# Mutations in an antibody Fv directed at a Peptoniphilus DUF1659 protein

The site on this DUF1659 domain-containing protein from Peptoniphilus poses a mixed chemical problem: a binder must cover nonpolar side chains on a helix and a strand while accommodating nearby charges and exposed backbone. All structures and binding effects described here are computed, not measured.

Target: MAVNVNDKKIMLKTVTSNTNPDGTVKKRSITVRNIDNNATNDSLYALSKGVGSLVDGSLASSSKITEEVFEEQA

Starting Fv: VH: QVQLVQSGAEVKKPGASVKVSCKAFGYKGIFSIDHWVRQAPGQGLEWVGWILLDEDDTRYAQKFQGRVTMTRDTSISTAYMELSRLRSDDTAVYYCARFEVGPIYISVSWGQGTMVTVSS VL: DIQMTQSPSSVSASVGDRVTIACQASQYISSHLNWYQQRPGKAPQLLIYAATNLLSGVPSRFSGSGSGTDFTLTINSLQPEDFATYYCQQKLSPPYTFGGGTKLEIK

Co-folded model of the target and the binder:
């Protein structure tokens, strides 16, 4: 029984961090969906830096999330 | 470059609602945030809220919480701001602003503004 | 809410002058501050984000400085198109409040 990848979705997870006036750290996680499957890692990292610049805080991490949906080959 | 075109001026009675649209033309970035900012006649700028991805990723200034709803219809590249239970002090020009991240730069586009007049 | 105080409220200057506009936050905002320009009858435009970063296409005569609570916008060698109202905005926490504005007029 062969299994095919029916669908592939790439998402970008950007985490930013802020230090509040009281010294505590607050993190914000933003997942950008519907990323072009041909996006390079360099372009995704640049996108995370851009996102971090727009939503406050400093870039703490940038992650590519790949979801591959399997289905049975007929 | 993205261009934003807002819906036309509105005259409303107190207690009514208004829904302002903001349609984007041209290149669409991979990530965008829509801000809404208003300016009463002769006054400074006031932040109303933002929408990141959809109505589940919204933030509103507390004074508008419960009266404002921001949405996006990505199929027609249009953002909306609806303000209910209007009062005379809601009279202002309402601007949409789209912050985008492109391949090599950040860009910001503003709509031309929509005058909303609330008069008894 | 974080209050943003701009000074001066207006300034008269000549083409070629250097102008400094101040913005003070009521509490610590790190570098989470934007500067906007609004020409008469026009929508605002972002000049500087995160206190010091010029947006692409903004002339290099504009610069931003400061951190914490005290921030400065400096315009070197004013041009005719620079006569406008300038706003600061904090972006640390909602509501993202604006300063009251500084009107820059031709002397």
């Amino acid at each position: 029984m062969a299994v095919n990848v029916n669908d592939k979705k790439i998402m970008l997870k950007t985490v930013t961090s802020n230090t509040n006036p009281d010294g505590t750290v607050k993190k914000r996680s933003i997942t950008v969906r519907n990323i072009d499957n041909n996006a390079t890692n360099d372009s995704l990292y640049a996108l995370s830096k851009g996102v971090g610049s727009l939503v406050d805080g400093s870039l703490a991490s940038s992650s590519k999330i790949t979801e591959e949906v399997f289905e049975e080959q007929a | 470059q993205v261009q934003l075109v807002q819906s036309g001026a509105e005259v409303k009675k107190p207690g009514a609602s208004v829904k302002v649209s903001c349609k984007a033309f041209g290149y669409k970035g991979i990530f965008s945030i829509d801000h809404w900012v208003r300016q009463a006649p002769g006054q400074g700028l006031e932040w109303v809220g933002w929408i990141l991805l959809d109505e589940d990723d919204t933030r509103y200034a507390q004074k508008f919480q419960g009266r404002v709803t921001m949405t996006r219809d990505t199929s027609i590249s249009t953002a909306y701001m609806e303000l209910s239970r209007l009062r005379s002090d809601d009279t202002a020009v309402y601007y949409c602003a789209r912050f985008e991240v492109g391949p090599i730069y950040i860009s910001v586009s503003w709509g031309q503004g929509t005058m909303v007049t609330v008069s008894s | 809410d974080i209050q943003m105080t701009q000074s001066p409220s207006s300034v008269s200057a000549s083409v070629g002058d250097r102008v400094t506009i101040a913005c003070q936050a009521s509490q610590y905002i790190s570098s989470h501050l934007n500067w906007y320009q609004q020409r008469p009858g026009k929508a605002p435009q972002l000049l500087i984000y995160a206190a010091t970063n010029l947006l692409s296409g903004v002339p290099s005569r504009f610069s931003g400085s400061g951190s914490g609570t005290d921030f400065t916008l400096t315009i070197n060698s004013l041009q005719p198109e620079d006569f406008a109202t300038y706003y600061c905005q904090q972006k640390l926490s909602p509501p993202y409040t604006f300063g009251g504005g500084t009107k820059l007029e031709i002397k």

Numbering is sequential along each chain. Binder residues are marked VH or VL, and unmarked residues belong to the target. Each mutant is made from the current lead and replaces it only if predicted to bind better.

## VH I to M at position 30; VL Y to T at position 49

VH I30 grazes target V32, I35 and L47, and VL Y49 rests on S53. For this pair, predicted binding is steady. VH M30 settles against L47 while VL T49 loses S53, so gain and loss may cancel.

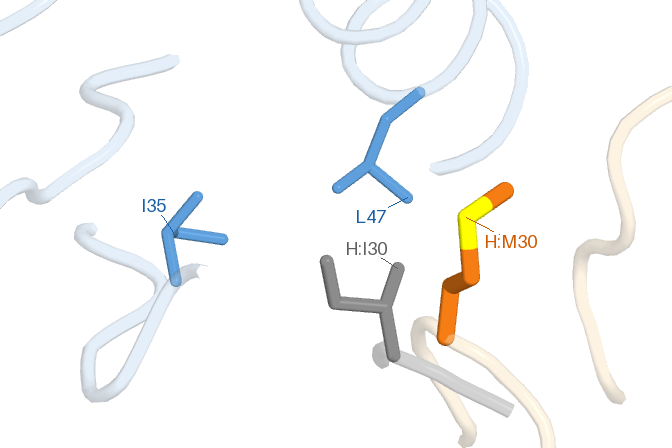
VH I to M at position 30, with the old side chain gray, the new one orange, and target I35 and L47 blue. Dashes in these pictures mark polar contacts in a single prediction; some don't hold up in repeat predictions, and the text doesn't count them.

## VH F to Y at position 31; VH P to Y at position 103

VH F31 covers target I30, V32 and V51, while VH P103 has no lasting contact. The prediction marks this mutant as probably a better binder, and it becomes the current lead. VH Y31 keeps the same partners. VH Y103 lies against A39, S43 and L47 and hydrogen-bonds to the D36 backbone, so its broad ring and hydroxyl likely supply the gain.

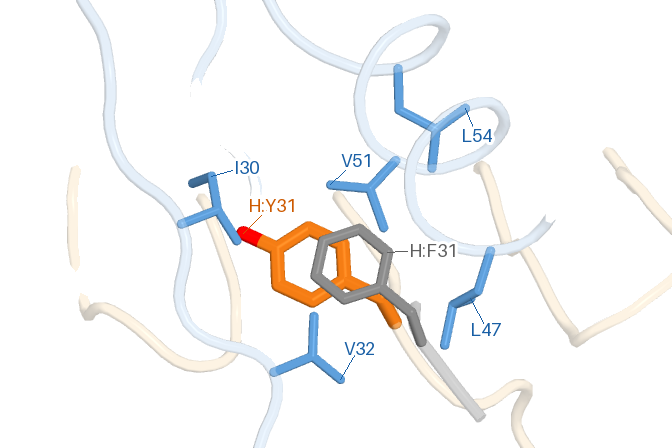
VH F to Y at position 31, with target I30, V32, L47, V51 and L54.

## VH D to A at position 54; VL P to V at position 94

VH D54 has no stable partner, and VL P94 sits against target D56. With these mutations, predicted affinity falls. VH A54 remains unengaged and VL V94 only brushes D56, suggesting that the rigid proline holds this loop in place.

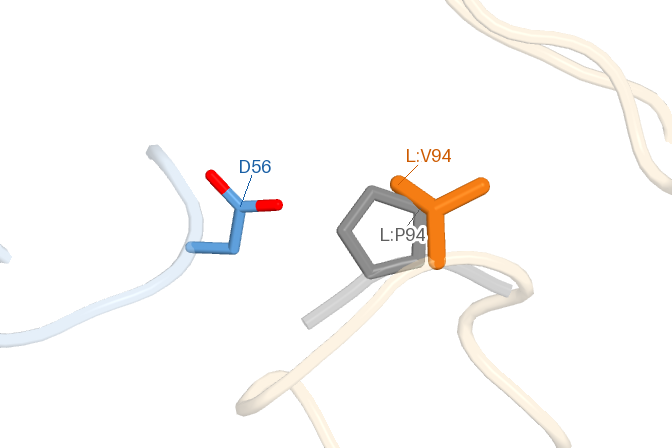
VL P to V at position 94, beside target D56.

## VH Y to F at position 31; VL Y to E at position 96

VH Y31 covers target I30, V32 and V51, and VL Y96 hydrogen-bonds to the D56 backbone. Against the current lead, this mutant wins on predicted affinity and takes its place.

VH F31 keeps those contacts, and VL E96 retains the bond despite bringing a like charge near D56. New hydrogen bonds join VH H35 to the L54 backbone and VH W50 to D56, perhaps outweighing the repulsion.

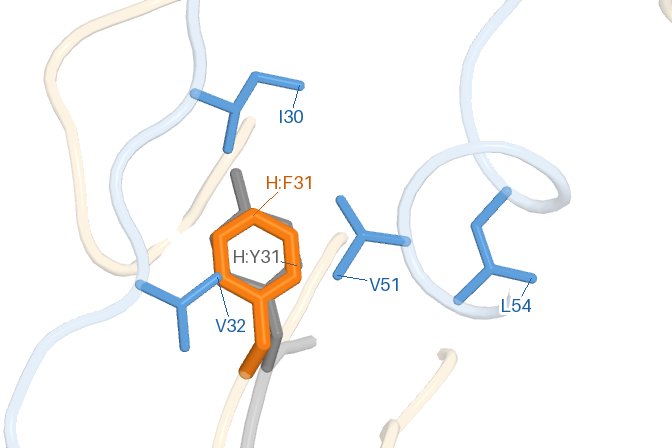
VH Y to F at position 31, with target I30, V32, V51 and L54.

## VL H to N at position 32; VL E to R at position 96

VL H32 hydrogen-bonds to target S58, and VL E96 to the D56 backbone. The modelled interaction is essentially unaffected. VL N32 keeps the S58 bond and VL R96 forms a salt bridge with D56, but the VH H35 and VH W50 hydrogen bonds disappear, possibly offsetting the better charge match.

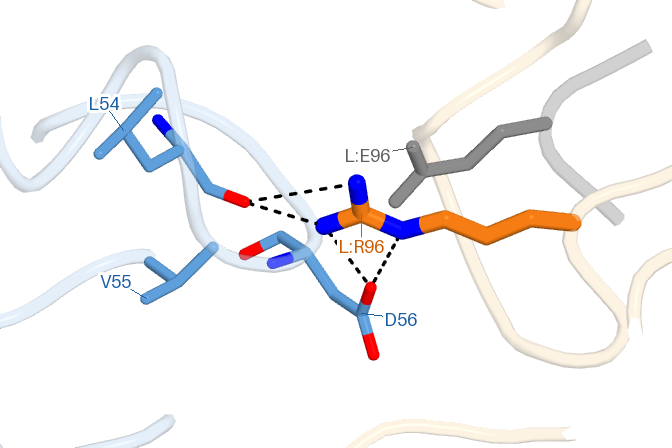
VL E to R at position 96, near target L54, V55 and D56.

## VH G to F at position 102; VL H to L at position 32

VH G102 skims target L47, and VL H32 bonds to S58. For this mutant, predicted binding is lower. VH F102 finds no steady partner, and VL L32 touches G57 and S58 without the hydrogen bond. Either unused bulk or lost polarity could contribute.

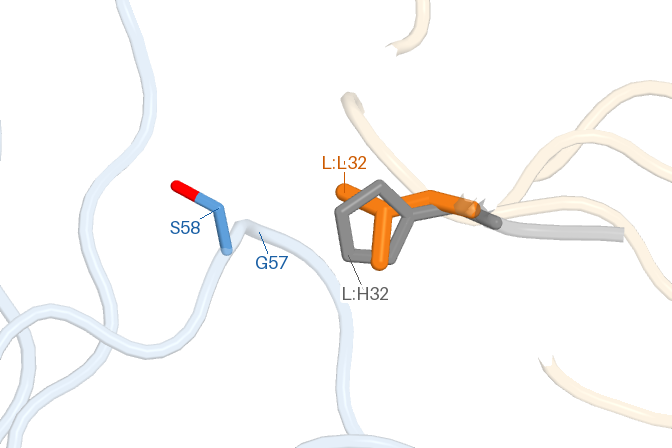
VL H to L at position 32, beside target G57 and S58.

## VH F to M at position 31; VH W to V at position 50

VH F31 covers target I30, V32 and V51, while VH W50 touches R28 and V55 and bonds to D56. With both rings replaced, computed affinity falls. VH M31 keeps its partners but VH V50 holds none, making the missing indole the likelier cause.

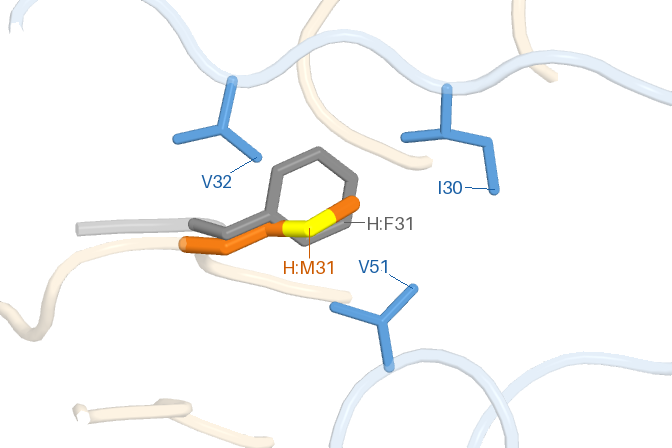
VH F to M at position 31, with target I30, V32 and V51.

## VH D to Y at position 57; VH F to Q at position 99

VH D57 forms a salt bridge with target R28, and VH F99 presses on L54. Against the current lead, this mutant loses heavily on predicted affinity. No reliable pose emerges, so its contacts are unknown, though removing both a charge pair and a nonpolar contact is plausibly costly.

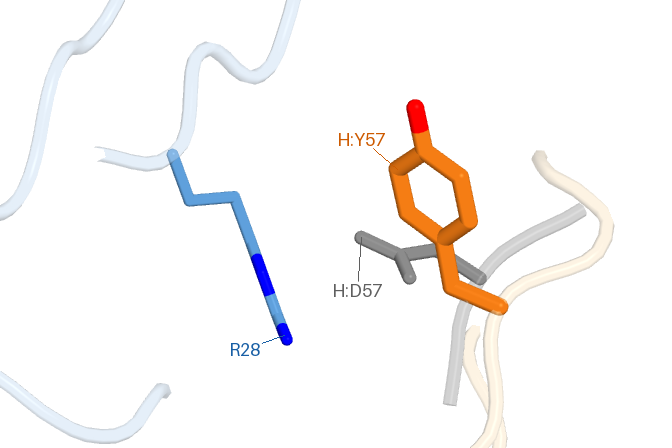
VH D to Y at position 57, with target R28.

## VH I to L at position 30; VH V to A at position 101

VH I30 grazes target V32, R33, I35 and L47, and VH V101 contacts L47 and G50. The modelled interaction benefits greatly, and this mutant becomes the current lead. VH L30 stays peripheral, VH A101 touches only G50, and VH F31 now reaches L54. Alanine may let the helix sit closer, although neither mutation is tested alone.

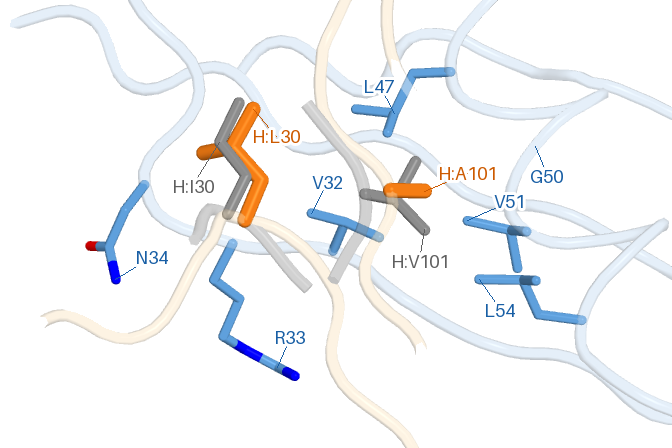
VH V to A at position 101 and I to L at position 30, with target V32, N34, L47, G50 and L54.

## VL L to Y at position 92; VL E to R at position 96

VL L92 lies against target G57, its backbone bonding to N18 and G57, while VL E96 abuts D56. For this pair, predicted binding is lower. VL R96 again pairs with D56, but VL Y92 loses both bonds. Since the arginine appears in an earlier tie, tyrosine is the stronger suspect.

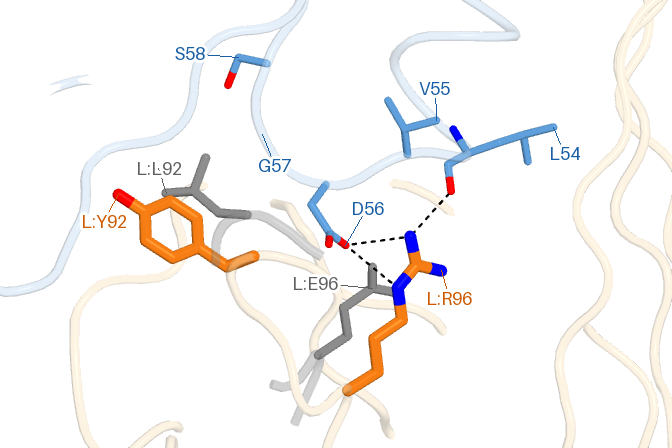
VL L to Y at position 92 and E to R at position 96, along target L54 through S58.

## VH G to A at position 102; VL K to E at position 91

VH G102 skims target L47, while VL K91 touches L54 and shares a backbone hydrogen bond with G57. The prediction marks this mutant as probably a worse binder. VH A102 adds nothing, and VL E91 trades both contacts for S53, perhaps because another acid is unwelcome near D56.

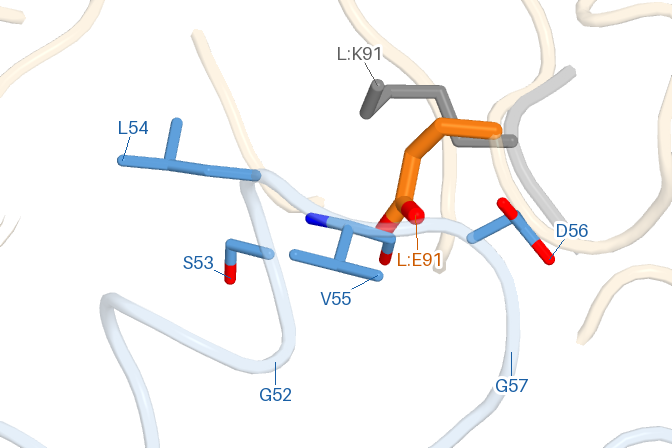
VL K to E at position 91, along target G52 through G57.

## VH D to N at position 54; VL L to Y at position 92

VH D54 has no regular partner, and VL L92 engages target N18 and G57. With these mutations, expected affinity falls. VH N54 stays unengaged, and VL Y92 retains only the G57 backbone bond, again suggesting that the ring fits poorly.

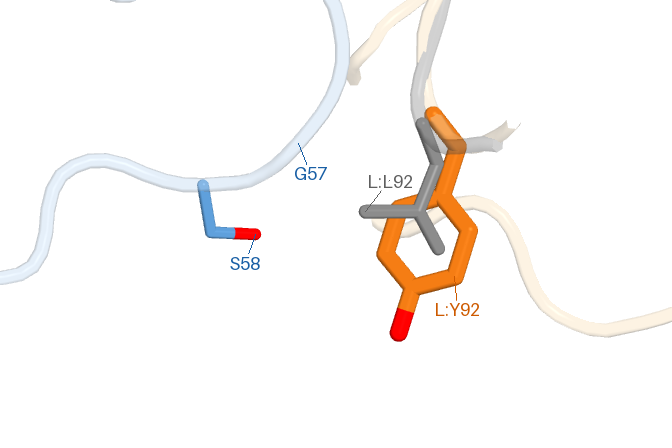
VL L to Y at position 92, beside target G57 and S58.

## VH E to T at position 100; VH G to M at position 102

VH E100 and VH G102 lightly touch target L54 and L47, respectively. Against the current lead, this mutant loses on computed affinity. Both replacements remain marginal, while VH L30 and VH Y103 gain contacts with L47, so the contacts do not explain the loss.

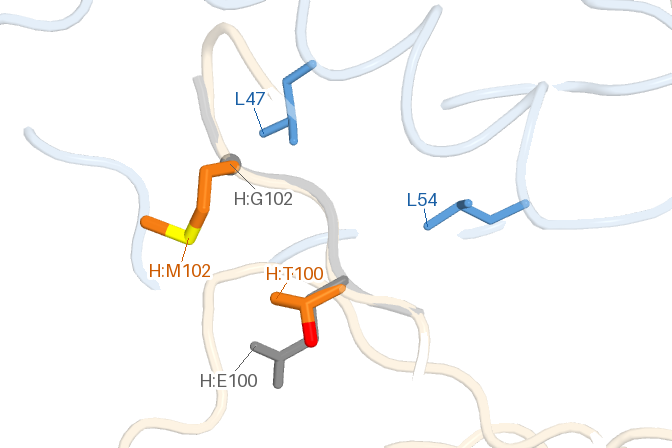
VH E to T at position 100 and G to M at position 102, with target L47 and L54.

## VH F to V at position 31; VH H to F at position 35

VH F31 spans target I30, V32, V51 and L54, and VH H35 bonds to the L54 backbone. The predicted interaction suffers severely. VH V31 reaches only V32 and V51, and VH F35 touches L54 but cannot hydrogen-bond. Reduced coverage and the lost bond may both matter.

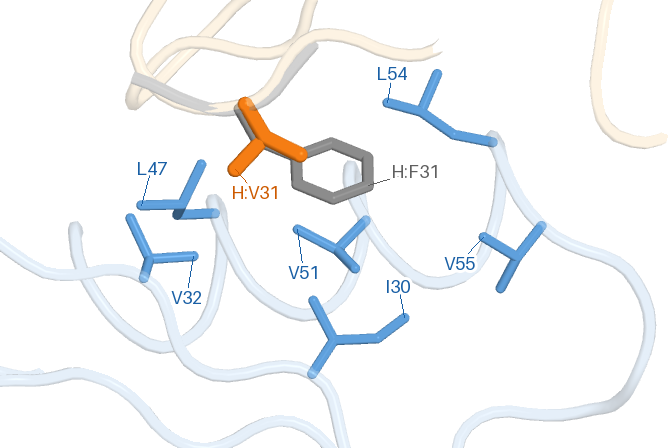
VH F to V at position 31, with target I30, V32, L47, V51, L54 and V55.

## VH T to Y at position 58; VH Y to K at position 103

VH T58 brushes target R28, while VH Y103 engages D36, A39, S43 and L47. For this mutant, predicted binding is much lower. VH Y58 has no lasting contact, VH K103 makes only a backbone bond with N34, and VH F31 loses V51 and L54. Charged, flexible lysine probably cannot replace a ring against the helix.

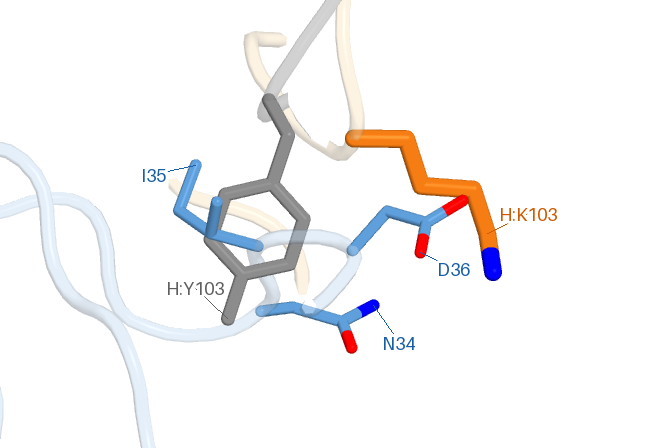
VH Y to K at position 103, with the old binder overlaid on the new pose near target N34, I35 and D36.

## VH D to E at position 57; VL L to T at position 92

VH D57 pairs with target R28, and VL L92 engages N18 and G57. The prediction marks this mutant as probably a weaker binder. VH E57 preserves the salt bridge, whereas VL T92 keeps only the G57 backbone bond, pointing toward the loss of leucine.

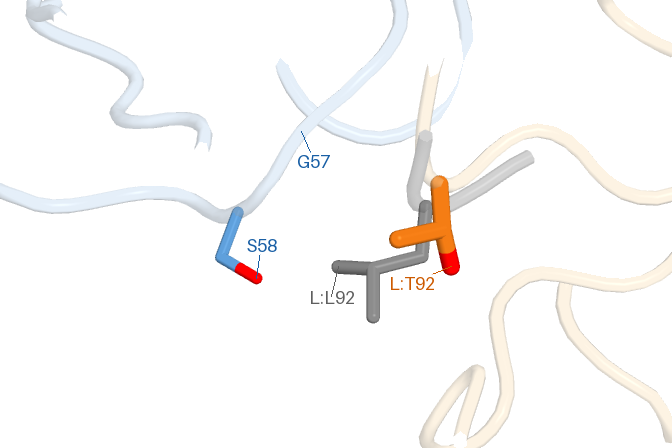
VL L to T at position 92, beside target G57 and S58.

## VL Y to L at position 49; VL L to I at position 92

VL Y49 grazes target S53, and VL L92 engages N18 and G57. With these mutations, predicted affinity stays about level. VL L49 rests on S53. VL I92 loses N18 but still bonds to and lies against G57, suggesting that a similar aliphatic side chain suffices.

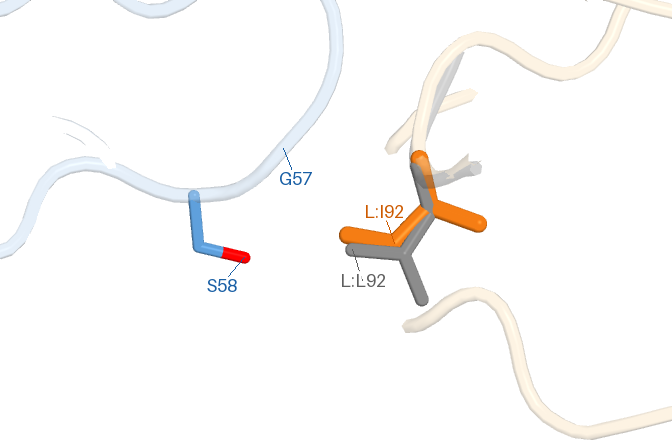
VL L to I at position 92, beside target G57 and S58.

## VH I to M at position 33; VL H to G at position 32

VH I33 contacts target L54, and VL H32 contacts S58. The computed interaction is largely unaffected. VH M33 adds V55, which may compensate as VL G32 gives up S58 and VH R59 loses its salt bridge with D56.

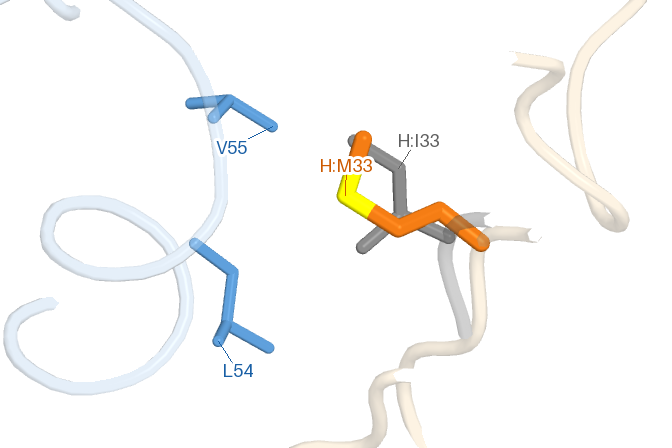
VH I to M at position 33, near target L54 and V55.

## The resulting Fv and what the site favors

The best design carries VH I to L at position 30, V to A at position 101 and P to Y at position 103, plus VL Y to E at position 96. It is predicted to bind far better than the start, with moderate confidence in the modelled interface.

Final Fv: VH: QVQLVQSGAEVKKPGASVKVSCKAFGYKGLFSIDHWVRQAPGQGLEWVGWILLDEDDTRYAQKFQGRVTMTRDTSISTAYMELSRLRSDDTAVYYCARFEAGYIYISVSWGQGTMVTVSS VL: DIQMTQSPSSVSASVGDRVTIACQASQYISSHLNWYQQRPGKAPQLLIYAATNLLSGVPSRFSGSGSGTDFTLTINSLQPEDFATYYCQQKLSPPETFGGGTKLEIK

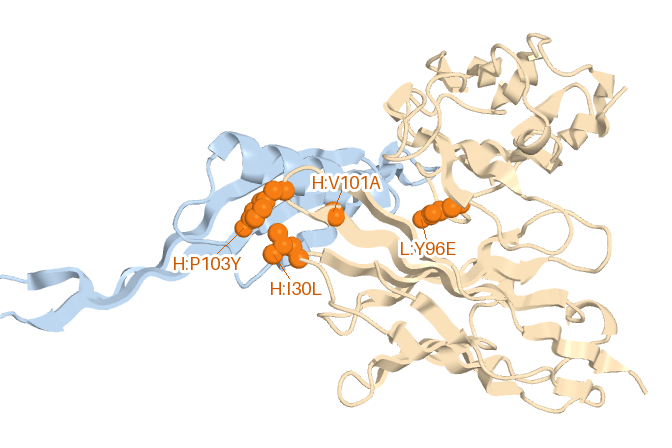
The final complex, with the target pale blue, the binder pale orange and the mutated side chains as orange spheres.

Because mutations come in pairs, preferences at single positions are inferences. The predictions favor aromatic rings at VH 31, over the nonpolar strand and helix, and at VH 103, where tyrosine also reaches backbone. They favor a small residue at VH 101, facing G50, and nonpolar side chains at VH 33, 99 and 106 around L54.

At the polar edge, they favor hydrogen bonding from VH H35 and VH W50, an acid at VH 57 facing R28, and VL K91, VL P94 and leucine or isoleucine at VL 92 along L54 through G57. Glutamate or arginine can serve at VL 96, and VL 32 and 49 tolerate some variation.

The predictions disfavor mutants that enlarge VH G102, put tyrosine or threonine at VL 92, reverse the charge at VL 91, or remove the rings at VH 31, 50, 99 or 103.